Changing a minibinder against a Chloroflexota cupin protein

The target is a cupin domain-containing protein from a Chloroflexota bacterium, possibly one domain of a longer chain.

Target sequence: MAFAPTVDGMERVIDNPISGERIVIRESGAQTCGELLAFDLFLPPGGHVPAGHVHPVQEERFTVVTGRMSFRLGRRTIVAQAGDTVVVPPGTAHWFGNPGTEVSHARVEVRPALRTEELFEMTEAMAGAGRFLGTRLPRLTDLALLLLEFQREVGVPDVPAFLVRLVLAPLAWLARRRRRPVPA

Starting binder, 63 residues: MSKRKPAVRVTRPTPNGPKTYEIYPDDPELEDYDGLEVTDDEIPIALSFLIYLLDPDAGLSFV

The site spans the target's strands around R72–V88, a hydrophobic pocket near H53, F39 and F96, and neighbouring helices and loops. Binder strands pair with the target's strands, a binder helix lies alongside, and the C-terminal tail enters the pocket. All structures and effects are computed, with no experimental confirmation. Changes always name binder residues, and each round is compared with the baseline, the best design so far.

Round 1. The changes are R12Q, D26S, V38I and L60V. R12 forms a salt bridge with target D84, D26 grazes the site, V38 rests against target I78, and L60 meets target T123 and F132. The variant is much less likely to bind, by the model. No reliable pose emerges, so the cause cannot be traced, although glutamine cannot keep the salt bridge.

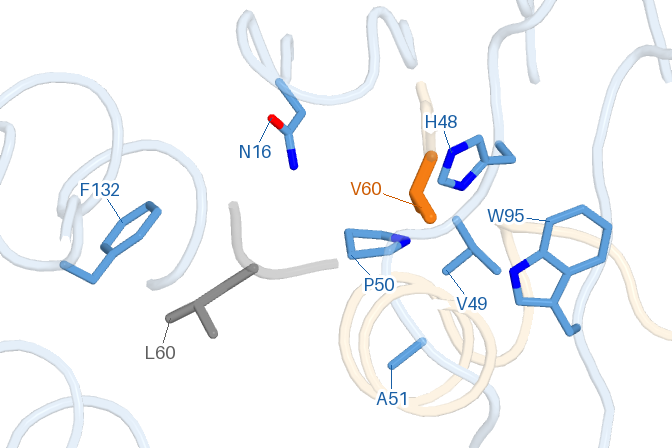
L60V near target N16, P50 and F132, with the variant laid onto the earlier pose, the old side chain gray, the new orange and target residues blue. Throughout, dashed lines are the polar contacts of just the one model drawn; a bond that most other predictions lack is treated as absent in the text.

Round 2. R12Q is combined with D26Y, L30E and F62Y. L30 lies against target R76, and F62 among target H53, L143 and V154. Predicted binding is far weaker. Y62 keeps those neighbours, but Q12, Y26 and E30 make no lasting contact, the binder shifts, and its first strand loses a backbone hydrogen bond to target V87. Losing the R12 salt bridge may loosen that strand.

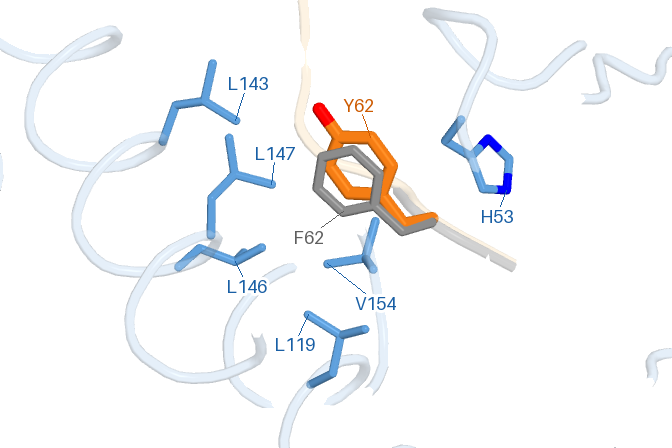
F62Y among target H53, L143, L146 and V154.

Round 3. This round makes A7P, K19R, Y52W and L60I. A7 and K19 contribute little contact. Y52, in the helix, covers target P50 and A51, while L60, in the tail, touches target T123 and F132. The design is predicted to bind more tightly, and all four changes enter the baseline. W52 additionally reaches target L143, and I60 exchanges target F132 for M126. Better hydrophobic fit against the target's helices is a plausible reason, though no change is isolated.

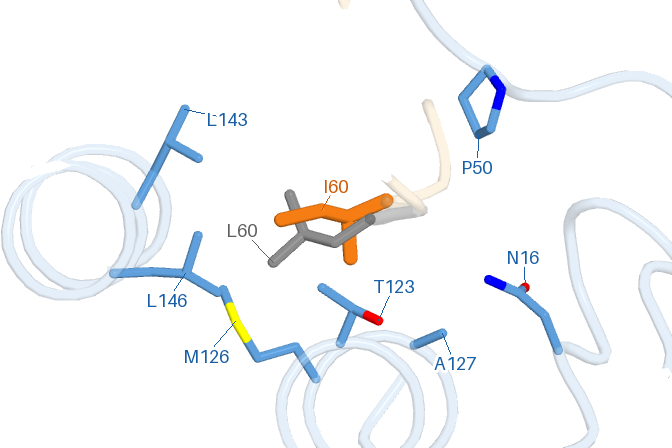
L60I beside target N16, T123 and M126.

Round 4. Next come I45V, D57N, A58R and F62L. I45 sits against target G52, R72, A93 and H94; D57 pairs with target R131; A58 is peripheral; and F62 lies beside target H53 and L143. Predicted binding is about the same, so the baseline stays. N57, R58 and L62 hold no stable contact, while V45 gains target L73, W95 and a backbone hydrogen bond to G74. These gains may offset the losses.

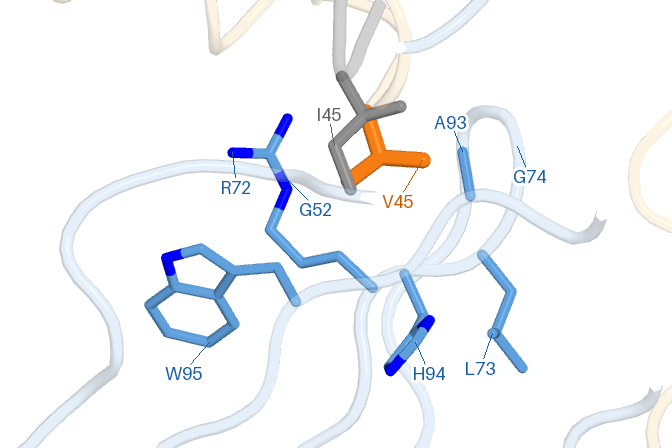
I45V near target R72, G74, H94 and W95.

Round 5. The set is P13K, I45A, A46P and W52Y. P13 touches target G83, I45 occupies the patch at target A93 and H94, A46 meets target P157 and D158, and W52 reaches target L143. By the model, this variant is less likely to bind. K13 loses contact, A45 touches only target P157, P46 keeps only target D158, and Y52 misses target L143. Reduced nonpolar contact along the helix probably contributes.

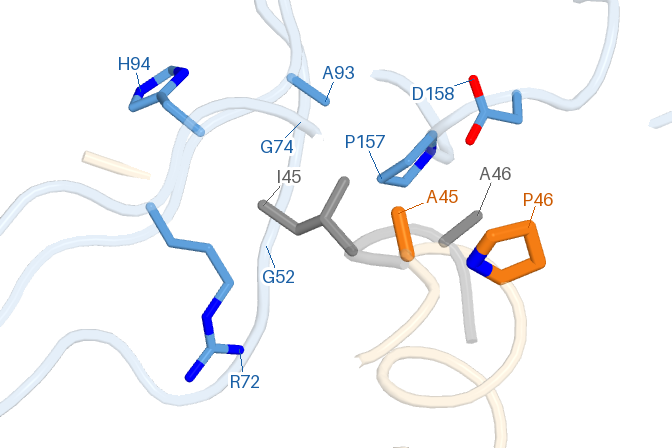
I45A and A46P near target A93, H94, P157 and D158.

Round 6. V10I and L36V accompany I45S and A58H. V10 contacts target V86, I45 fills its patch, and L36 and A58 only brush the surface. Predicted binding is weaker. I10 spreads onto target I78 and A80, and H58 engages target R139, but S45 leaves the patch. A small polar side chain seems a poor substitute for the hydrocarbon there.

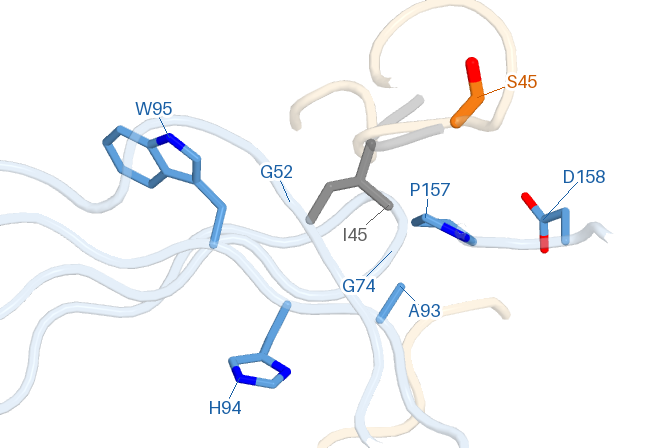
I45S near target A93, H94 and P157.

Round 7. P44D and I45P alter the start of the helix, where P44 skims target R72 and I45 lies against target G52, R72, A93 and H94. Predicted binding is stronger, and both changes join the baseline. D44 meets target G74 and R75, despite the like charge of target D158 nearby. P45 keeps most of the patch and adds target G74. Aspartate often caps a helix and proline suits its first turn, so the pair may steady the helix against the target.

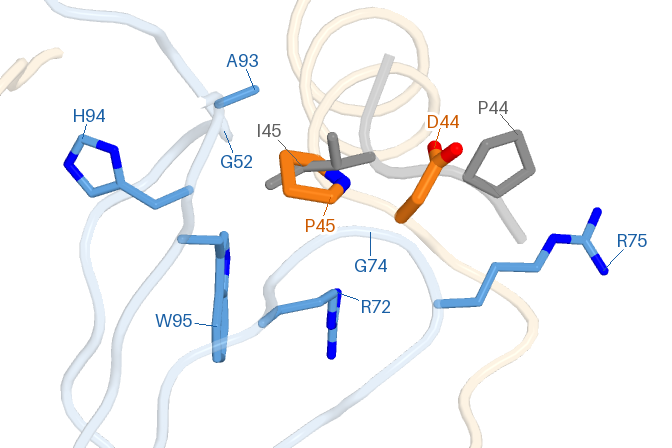
P44D and I45P beside target R72, G74, R75 and H94.

Round 8. The changes are K5Y and D41S. K5 hardly reaches target G91, whereas D41 forms a salt bridge with target R72 and hydrogen bonds with target R75 and T77. The variant is about as likely to bind, by the model, and is not adopted. Y5 stays peripheral. S41 gives up the salt bridge but adds hydrogen bonds to the backbone of target R76 and T77, which may compensate.

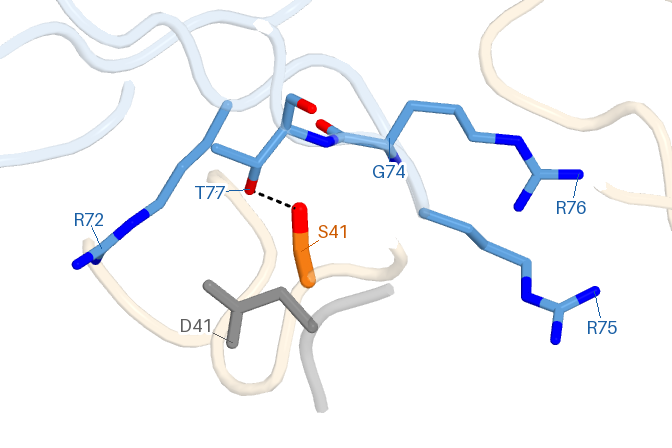
D41S near target R72, R75, R76 and T77.

Round 9. L36F, D44R, P56Y and F62W are made together. L36 is marginal, D44 touches target G74 and R75, P56 meets target R136, and F62 nestles by target H53 and L146. The design is predicted to bind much more weakly. R44 loses contact, Y56 and W62 find new neighbours, and the pose moves, breaking the salt bridge between binder E37 and target R68. Added bulk may displace the binder, and arginine is ill suited beside target R75.

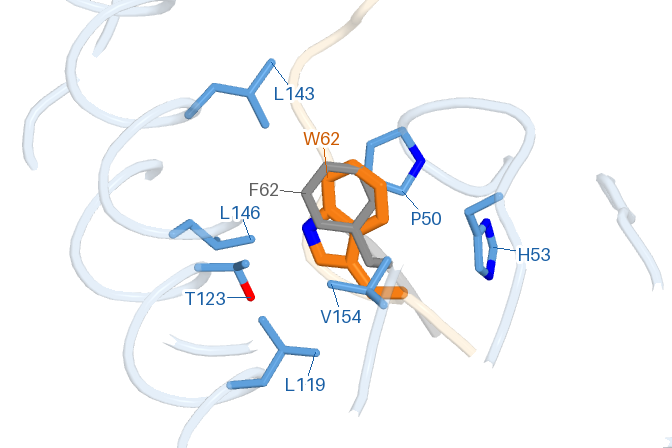
F62W among target P50, H53, L119 and L143.

Round 10. K5Y is paired with A46F. K5 is nearly free of the target, and A46 sits against target P157 and D158. Predicted binding is weaker. Y5 now lies on target T92 and A93 and hydrogen-bonds to target D158, while F46 turns to target V156 and V159. Since round 8 tolerates K5Y, the bulk of F46 is the likelier cause, although the tyrosine sits differently here.

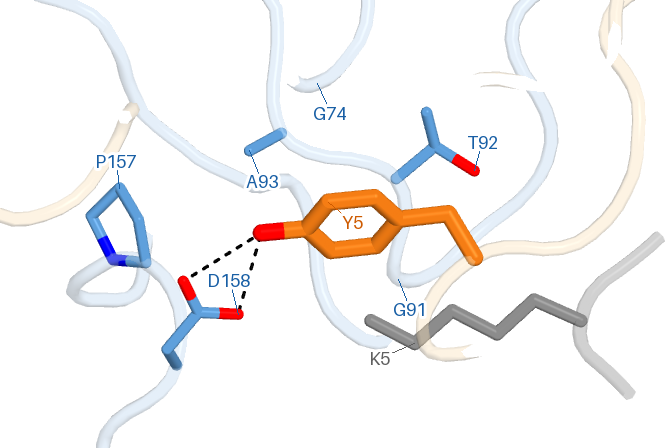
K5Y near target G74, T92, A93 and D158.

Round 11. P45F and W52Y change both ends of the helix. P45 fits against target R72, G74, A93 and H94, and W52 against target P50, A51 and L143. The model makes this design far less likely to bind. It finds no dependable pose. Round 5 retains a pose with Y52, which suggests that phenylalanine crowds the patch at position 45.

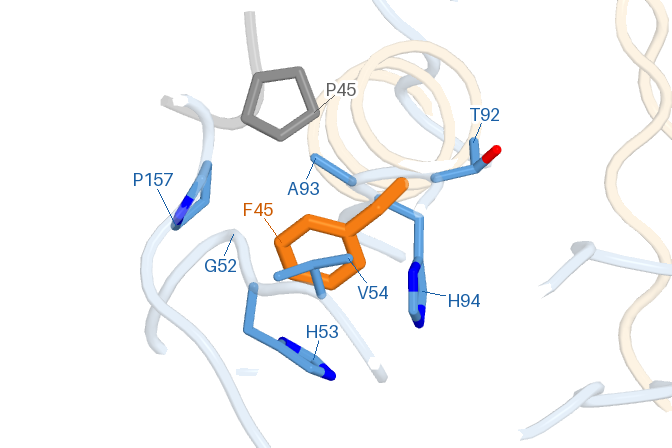
P45F near target G52, A93 and H94, with the variant laid onto the earlier pose.

Round 12. The pair is E37Q and F49I. E37 makes a salt bridge with target R68, and F49 covers target V156 and P157. Predicted binding is much weaker. Q37 keeps its backbone hydrogen bond to target V79 but loses the ion pair, I49 loses target V156, and binder V63 loses a hydrogen bond to target H55. Either the missing charge or the missing ring could be responsible.

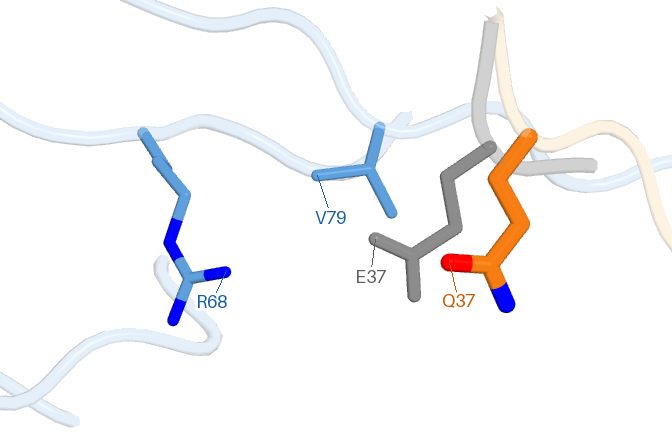
E37Q beside target R68 and V79.

Round 13. This round combines I43D, W52Y, I60L and V63I. I43 skims target R72, W52 reaches target L143, I60 meets target T123 and M126, and V63 occupies the pocket of target F39, F96 and F120. The variant is predicted to bind more weakly. D43 stays marginal, Y52 keeps its neighbours, L60 adds target L143, and I63 adds target I23 and L41. These contacts do not explain the decline.

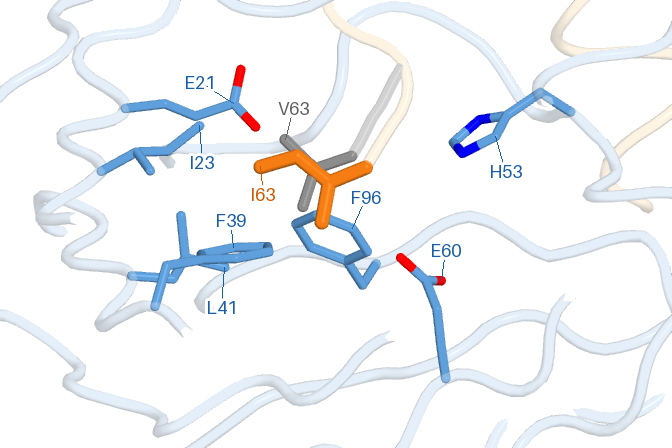
V63I among target I23, F39, L41 and F96.

Round 14. V63I comes with E29Q, L36F and E37D. V63 fills the pocket, the backbone of E29 bonds to target R76, L36 is peripheral, and E37 pairs with target R68. Binding is less likely, by the model. Q29 loses its hydrogen bond, and the shorter D37 makes no salt bridge. I63 again touches more of the pocket, so the lost polar links, or overfilling, may be the cause.

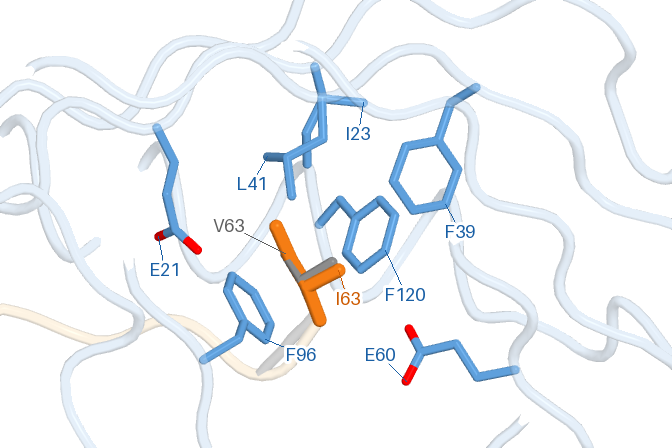
V63I near target E21, I23, F39 and F120.

Round 15. The changes are L30Y, Y33L, A46P and W52Y. L30 leans on target R76 and Y33 hydrogen-bonds to it; A46 meets target P157, and W52 target L143. Predicted binding is far weaker. P46 keeps its contacts, but Y52 misses target L143. Y30 and L33 disengage, and binder Y24 and D27 lose their backbone bonds to target R76. The loop around that arginine appears to work as a unit.

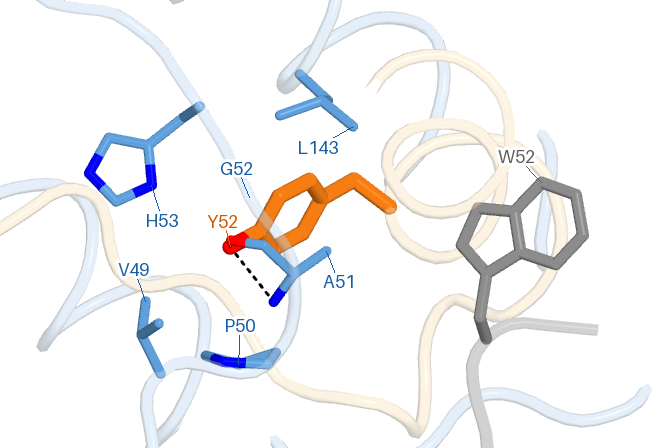
W52Y near target P50, A51 and L143, with the old binder laid onto the new pose.

Round 16. P45L is paired with W52Y. P45 sits by target G74, A93 and H94, and W52 spans target P50 to L143. The design is predicted to bind far more weakly. No credible pose is found. Y52 allows a pose in other variants, so leucine is the main suspect. Because isoleucine fits here, shape probably matters as well as size.

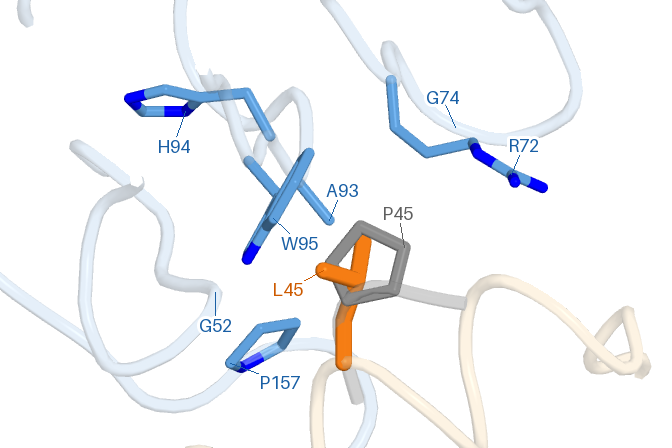
P45L near target R72, G74, A93 and H94.

The best design is that of round 7, carrying A7P, K19R, P44D, I45P, Y52W and L60I. It has a confidently modelled interface and is predicted to bind more tightly than the start.

Final sequence: MSKRKPPVRVTRPTPNGPRTYEIYPDDPELEDYDGLEVTDDEIDPALSFLIWLLDPDAGISFV

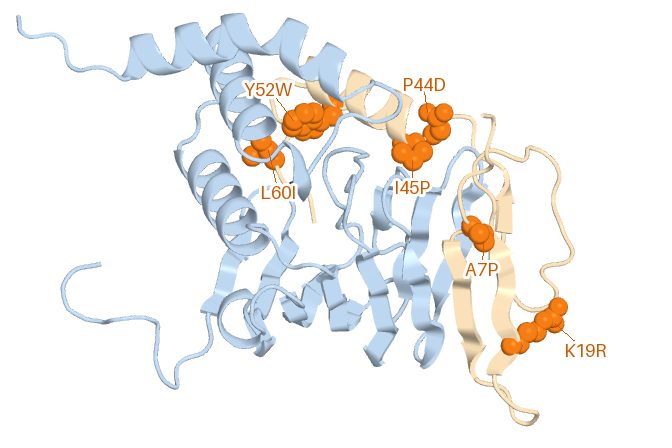
The whole final complex, with the target pale blue, the binder pale orange and side chains that differ from the start as orange spheres.

The predictions favor a binder that pairs backbones with the target's strands and supports them with R12 against target D84, E37 against target R68, and a loop holding L30 and Y33 around target R76. Binder position 41 accepts aspartate or serine. The helix does best starting with D44 and P45, followed by a small A46 and aromatic F49 and W52 on the target's nonpolar surfaces. In the tail, the favored set is I60 by target T123 and M126, F62 by target H53 and L143, and V63 in the pocket.

Because changes come in groups, these preferences are inferences. The predictions argue against alanine, serine, leucine or phenylalanine at binder position 45, rings larger than phenylalanine at 62, isoleucine at 63, a return to tyrosine at 52, and loss of the salt bridges at 12 and 37. Extra contacts alone do not ensure stronger predicted binding.